Designing a minibinder against a BppU N-terminal domain-containing protein

A proline at the start of a strand was the most distinctive residue of this site, touched by a loop and both helices of the starting minibinder. It belongs to the target, a BppU N-terminal domain-containing protein from Burkholderiales. All structures and binding effects described here were computed, and none was measured.

Target sequence: MSNTVNITVNQGTSLPYTFTLTYLDNSVYNLTGYDARLQVRRTYGDTTWLINCTVANGKLVINAAAGTITWHIIPSDTMSIRFNNKDDDTLDCVYDLEITDPTGNIYKPAGGTLTINREVTR

Starting binder, 72 residues: DHLRVRLVGYEDSSPKDMKEYHRLYGKVQKARKAAEATGGSKEALAEFKKRFDELNALMARLLPEEEAKMAQ

A model of the two together, with the target as the first chain:
Amino acid sequence: MSNTVNITVNQGTSLPYTFTLTYLDNSVYNLTGYDARLQVRRTYGDTTWLINCTVANGKLVINAAAGTITWHIIPSDTMSIRFNNKDDDTLDCVYDLEITDPTGNIYKPAGGTLTINREVTR
Amino acid sequence: DHLRVRLVGYEDSSPKDMKEYHRLYGKVQKARKAAEATGGSKEALAEFKKRFDELNALMARLLPEEEAKMAQ
């Protein structure tokens, strides 16, 4: 069962977020040989992602010995996102974090709502 | 099912640390693009690894500091 982790991101900002993965006893979950990806979509059923983050594109960085995955956000990730109405001040999206172990097994340790706060200055 | 996940934000990191973060992340991404453009040349991969290690060292220092703030 995945962890529900709800995130708020201010449109146009460059702030990282770090996912720390541990076993239930809080010991470090070593990520040696793992891959990771994180996608943000408007709804679960959308065929098009809004933000696509991978280790390969550098938006996710794994520190394997620390059991961490850092999500690096740049302004272009959110500035191109169109809101539904001109008066909306937030957009509620969905995301999950997917990890793949060295043998190819896929786990989804975290997911939830990603809320994008609209910036006035653009 | 057997994992705990915690999220740490960096909104409260010092302006100096965030400036260094942006500088290093920028260097890492520039090096990544250079490695892609050269088809993974030895020199480009070495530059990428150098910048990647610098960024990881910074984040490894900042993370416990930010976790401690969350515990307050």

In the starting model, the binder's strand, Arg4 to Val8, made backbone hydrogen bonds with target Thr18, Thr20 and Thr22. Binder Tyr10, Met18, Tyr21 and Met59 surrounded the proline, target Pro16. The binder's first helix also reached target His72 and the loop around Gly58, while its second lay against target Val61. Each step was compared with the baseline, meaning the best design up to that point.

Step 1. Binder mutations Leu7→His and Arg32→Asn ranked worse than the baseline. On the strand, Leu7 had rested against target Val5, Ile7, Tyr17 and Phe19. Histidine hydrogen-bonded to Tyr17 but lost Ile7 and Phe19, plausibly a poor trade in a hydrophobic patch. In the first helix, the shorter Asn32 kept only the bond to the backbone of target Ala56. Either change could have been responsible, and neither was kept.

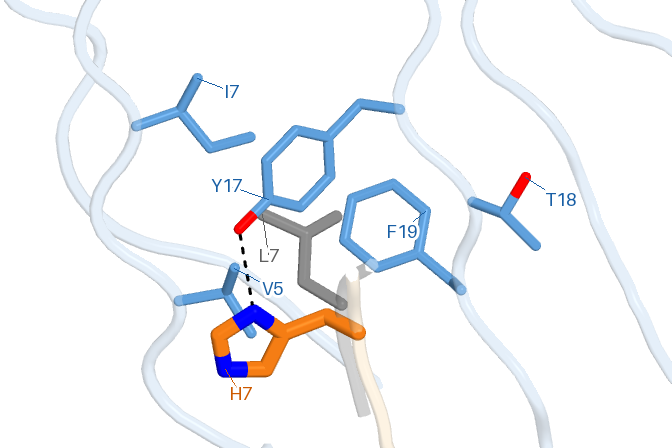
Binder Leu7→His beside target Val5, Ile7, Tyr17 and Phe19, with the old side chain gray, the new one orange and target residues blue. The close-ups each come from a single predicted structure, whose polar contacts are dashed; the text goes by what most predictions agree on, which may be fewer bonds.

Step 2. Leu7→Met with Tyr25→Ile left the ranking about the same. Methionine, flexible and nonpolar, reached the same target residues as leucine. In the first helix, Ile25 still touched target His72 and Ile74 but had no hydroxyl to bond with the Gly58 backbone. Nearby, a bond to the target Asn57 backbone passed from binder Gln29 to Arg32. The baseline stayed unchanged.

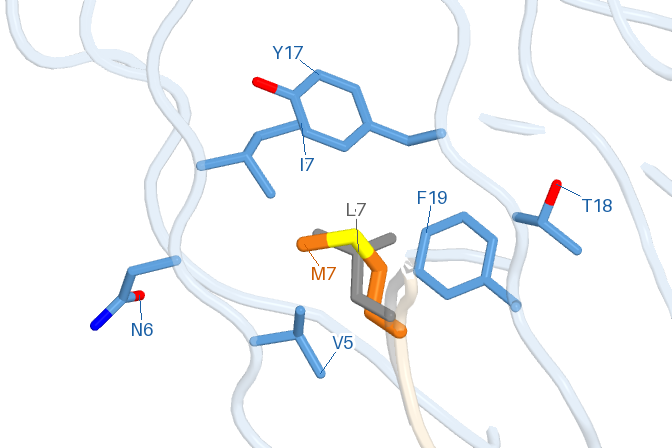
Binder Leu7→Met among target Val5, Ile7, Tyr17 and Phe19.

Step 3. The predicted effect of Tyr10→Ile and Glu67→Gln was strongly negative. The binder could not be placed reliably, so its new contacts were unknown. Tyr10 had stretched from its loop across target Pro16, Tyr17 and Thr18, whereas Glu67 only grazed target Thr20. Losing the ring seemed the likelier cause, though the two were not separated. Both were dropped.

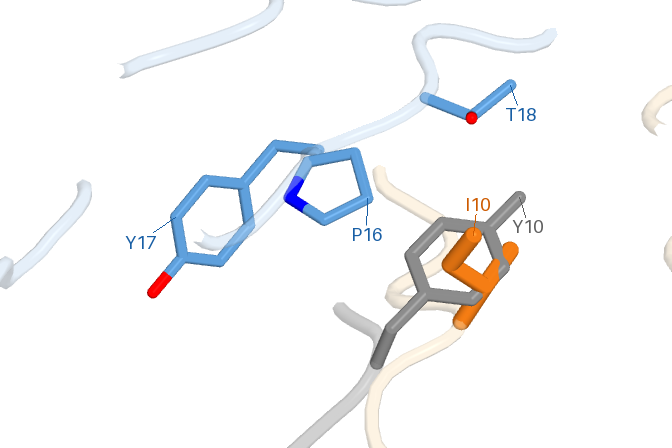
Binder Tyr10→Ile with target Pro16, Tyr17 and Thr18.

Step 4. With Leu3→Phe and Gln29→Lys, the modelled interface deteriorated sharply. Phe3, just before the strand, kept target Tyr29 and reached Pro109, but the backbone hydrogen bond to target Asn3 disappeared. Lys29 gave up glutamine's hold on target Asn57 and Gly58 and merely brushed Ile74. The extra nonpolar contact apparently did not repay the lost hydrogen bonds, and the pair was discarded.

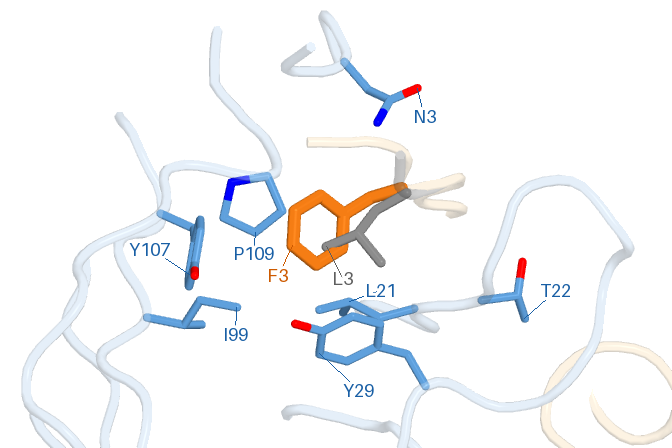
Binder Leu3→Phe near target Asn3, Tyr29, Tyr107 and Pro109.

Step 5. Asp1→Glu and Ala60→Val ranked lower and were not retained. The terminal Asp1 had only a faint contact with target Met1, and glutamate found no lasting partner. Position 60, in the second helix, stayed at the fringe of target Asn63 with either side chain. The contacts did not explain this result.

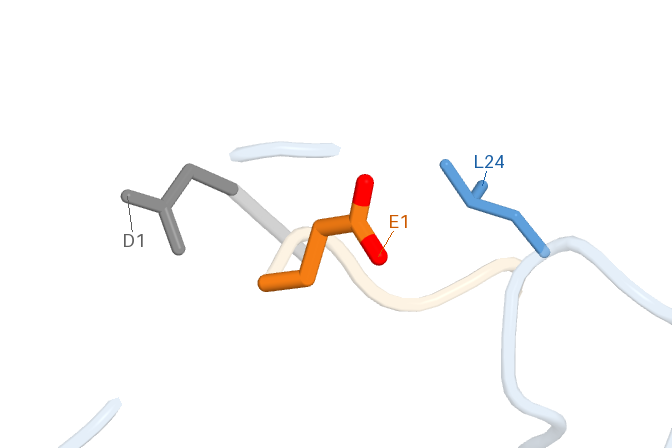
Binder Asp1→Glu with target Leu24, the old binder superimposed on the new pose.

Step 6. Met18→Arg together with Tyr21→Glu ranked far worse, and no dependable binding pose emerged. Both original residues had leaned from the first helix onto target Pro16, and Tyr21 also touched and hydrogen-bonded to target His72. Charged groups are costly to bury against a nonpolar proline ring, which may account for the outcome. The baseline stood.

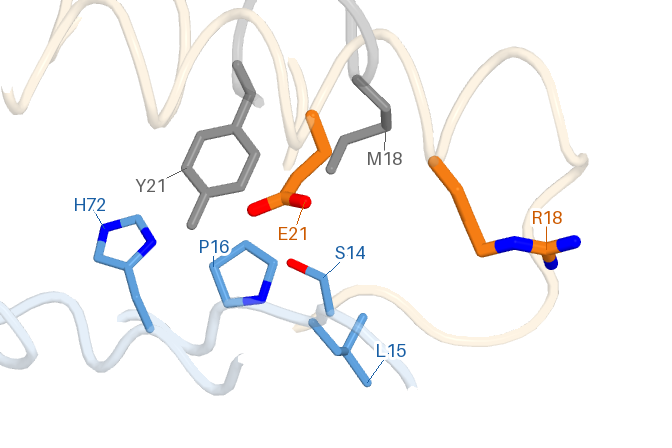
Binder Tyr21→Glu and Met18→Arg beside target Ser14, Leu15, Pro16 and His72.

Step 7. Val5→Asn plus Tyr10→Thr had a large negative predicted effect, leaving the binder's position uncertain. Binder Val5 had nestled among target Asn3, Phe19, Pro109 and Ala110, a mostly nonpolar setting that probably suited an amide poorly. Threonine, meanwhile, offered much less surface than tyrosine to cover target Pro16 through Thr18. Neither mutation went forward.

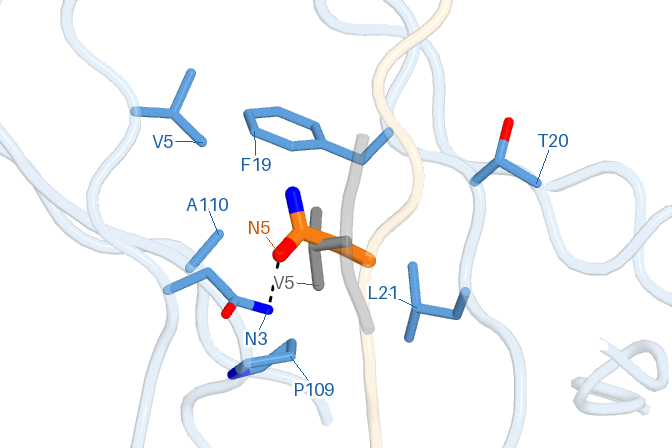
Binder Val5→Asn among target Asn3, Phe19, Pro109 and Ala110.

Step 8. The variant carrying Leu3→Glu and Leu7→Met ranked far lower and was set aside. It yielded no trustworthy complex. Because Met7 had been tolerated in step 2, suspicion fell on Glu3, which put a charge where leucine had met the ring of target Tyr29. That remained an inference, since methionine had a different partner mutation each time.

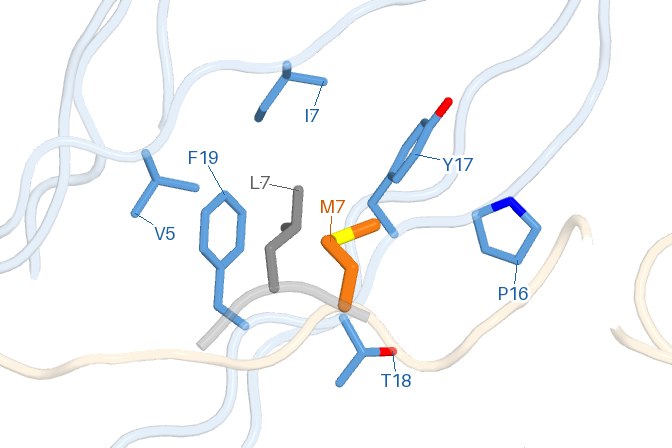
Binder Leu7→Met near target Val5, Ile7, Tyr17 and Phe19, with the variant overlaid on the earlier design's pose.

Step 9. With Asp1→Ser and Leu63→Val, the modelled interface improved. Ser1 lightly touched target Ser2, and Val63, in the second helix, kept leucine's contact with target Thr18. The larger differences lay elsewhere: binder Glu11 reached target Leu15, and binder Asn56 met target Asn63 and bonded to the Ile62 backbone. Binder Met59 lost target Pro16, and binder His22 its bond to target Ser14. The second helix may have settled differently, but neither mutation could be credited alone. Both entered the new baseline.

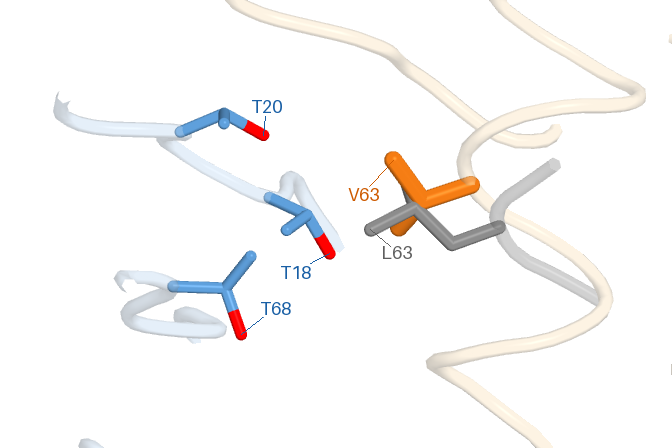
Binder Leu63→Val beside target Thr18, Thr20 and Thr68.

Step 10. Ser1→Asn and Tyr21→Gln ranked far worse than that baseline, with no reliable pose to inspect. Ser1 had been peripheral, whereas Tyr21 had bridged target Pro16 and His72. Glutamine is neutral, so alongside step 6 this suggested that the missing aromatic ring mattered, beyond any penalty for charge. The pair was dropped.

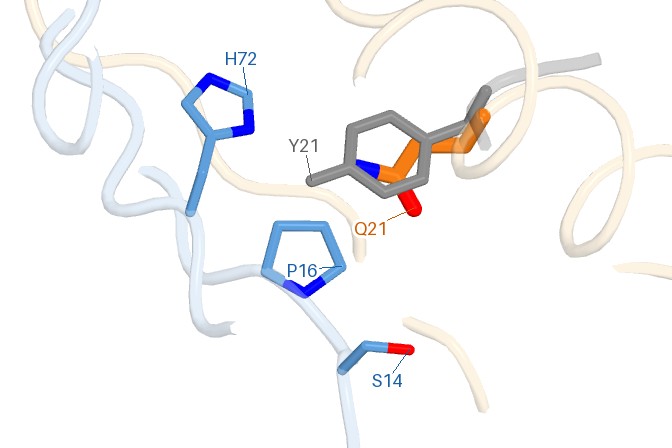
Binder Tyr21→Gln with target Ser14, Pro16 and His72, the variant superimposed on the earlier design's pose.

Step 11. For Leu7→Tyr with Met18→Gln, the predicted effect was strongly negative. The complex was too uncertain to give new contacts. Tyrosine may have been too bulky or polar for the patch around target Ile7 and Phe19, which had accepted leucine and methionine. Glutamine also replaced a nonpolar neighbour of target Pro16 with an amide. Neither was adopted.

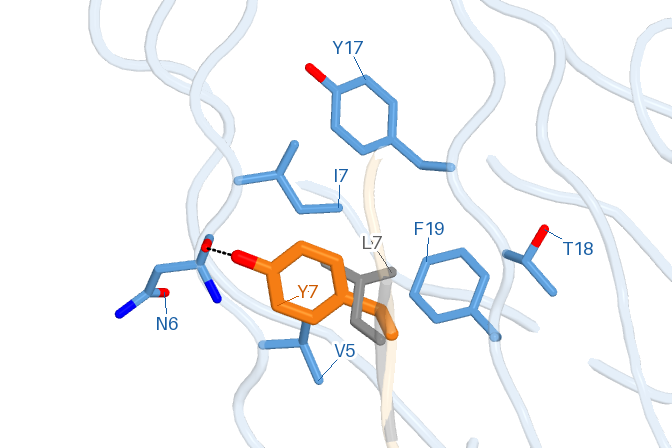
Binder Leu7→Tyr among target Val5, Ile7, Tyr17 and Phe19.

Step 12. Ser1→His and Glu11→Trp ranked far lower. His1 gained contact with target Tyr29 and Tyr107, hydrogen-bonding to the former. In the loop after the strand, Trp11 lay against target Leu15 and Tyr17 but lost glutamate's hydrogen bond to Tyr17, and binder Asn56 lost its bond to target Ile62. These mixed changes did not readily explain so large a drop. The baseline was retained.

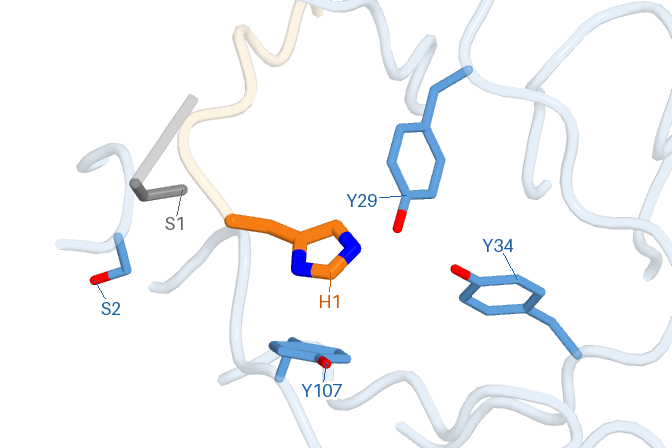
Binder Ser1→His near target Ser2, Tyr29, Tyr34 and Tyr107.

Step 13. After Arg6→Val and Ala60→Asn, the modelled interface deteriorated. Val6 preserved the backbone pairing with target Thr20 but lost the longer arginine's packing against it. Asn60 only skimmed target Asn63 and Ala66. Binder Asn56 again lost its bond to target Ile62, and binder Tyr25 its packing against target Gly58, so disturbed helix contacts may have contributed. Both mutations were left behind.

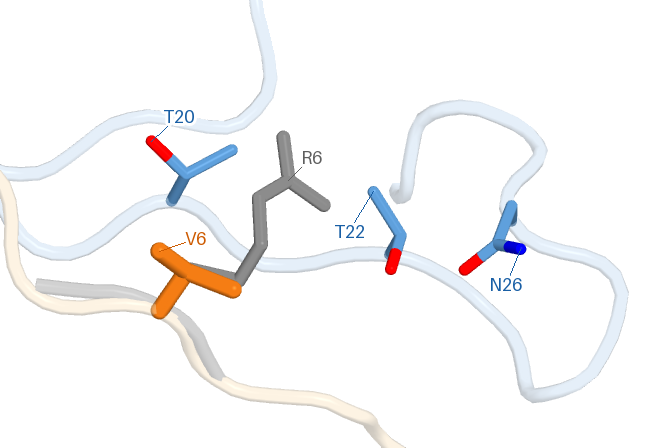
Binder Arg6→Val beside target Thr20, Thr22 and Asn26.

Step 14. Phe52→Ala with Pro64→Lys was roughly neutral in predicted effect. Trimming Phe52 removed its contact with target Val61, while position 64, also in the second helix, had no persistent target partner before or after. Binder Gln29 lost target Asn57 and Gly58 as Arg32 picked up a bond to the Asn57 backbone. The Phe52 ring appeared dispensable in this setting, but the baseline did not change.

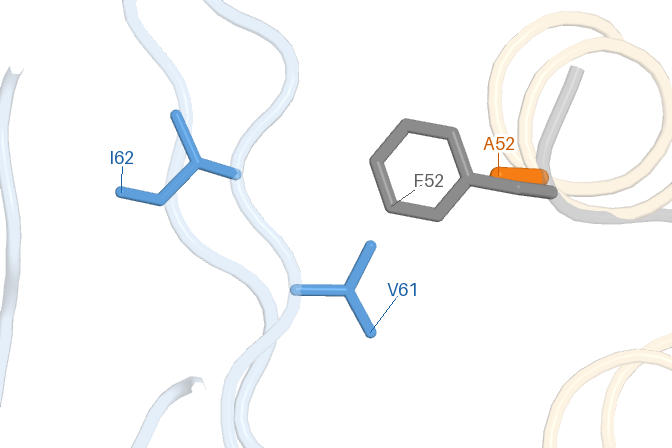
Binder Phe52→Ala with target Val61 and Ile62.

Step 15. Val28→Phe and Val63→Leu had a positive predicted effect. Val28 had made no regular contact from the first helix, but the larger phenylalanine reached target Gly58 and Val61. Glycine leaves its backbone accessible to a flat ring, and valine offers a nonpolar surface, so the fit made chemical sense. Restored Leu63 still touched target Thr18. Binder Met59 regained target Pro16 and binder Leu55 met target His72, while Tyr25 and Arg32 stopped packing against target Gly58. Phe28 was a plausible contributor, though never tested alone. This variant became the baseline.

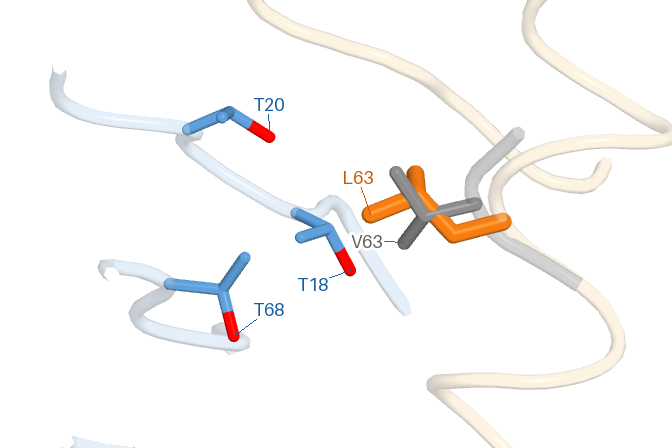
Binder Val63→Leu beside target Thr18, Thr20 and Thr68.

Step 16. Arg4→Thr and Asn56→His ranked far worse. Thr4 maintained the strand pairing with target Thr22 but lost arginine's contact with target Leu24 and the hydrogen bond to its backbone. In the second helix, His56 bonded to target Asn63 instead of the Ile62 backbone. Each mutation thus removed a link to the target's main chain, and either loss could have mattered. Neither was kept.

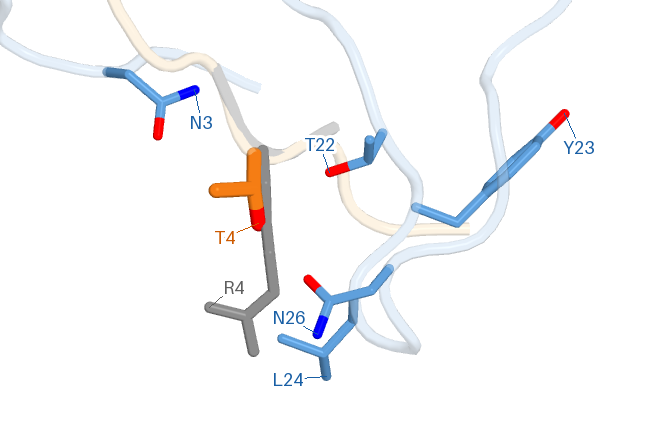
Binder Arg4→Thr near target Thr22, Tyr23, Leu24 and Asn26.

Step 17. Arg6→Asn with Tyr10→Phe ranked about level with the baseline, which stayed in place. Asn6 kept the backbone pairing with target Thr20 and lost the packing, just as valine had, so that loss alone probably did not explain step 13. Phe10 gave up the hydrogen bond to target Thr18 and the contact with Tyr17, but still covered Pro16 and Thr18 and formed a backbone bond with Pro16. Set against isoleucine and threonine, this suggested that the ring mattered more than the hydroxyl.

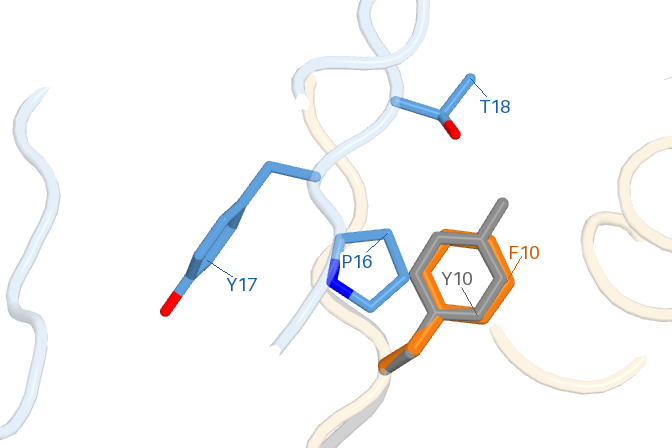
Binder Tyr10→Phe with target Pro16, Tyr17 and Thr18.

The best design overall came from step 15. It ranked far higher than the start, and its interface was confidently predicted. Because position 63 had returned to leucine, it differed from the starting binder only by Asp1→Ser and Val28→Phe.

Final binder: SHLRVRLVGYEDSSPKDMKEYHRLYGKFQKARKAAEATGGSKEALAEFKKRFDELNALMARLLPEEEAKMAQ

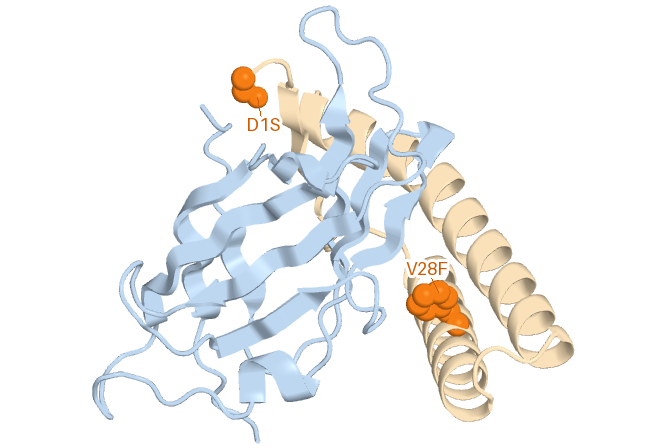
The whole final complex, with the target pale blue, the binder pale orange and the side chains changed by Asp1→Ser and Val28→Phe as orange spheres.

Taken together, the predictions favored a binder strand paired with target Thr18 through Thr22 and carrying nonpolar side chains: valine at binder position 5 and leucine or methionine at 7, both facing the patch around target Phe19. They also favored Leu3 against target Tyr29 and the long Arg4 reaching target Leu24. Around target Pro16, the preferred binder residues were tyrosine or phenylalanine at 10, methionine at 18, and tyrosine at 21, which also engaged target His72. Farther along the helices, the top-ranked model placed Phe28 against target Gly58 and Val61, with binder Gln29, Arg32 and Asn56 hydrogen-bonding to the target backbone.

Since mutations came in pairs, these individual preferences remained inferences. Binder positions 6, 25, 52 and 64 each tolerated a substitution. The predictions disfavored variants that removed the ring at 10 or 21, put polar or charged groups at 3, 5, 7 or 18, or added bulk at 1 and 11 together, even when that bulk brought new contacts.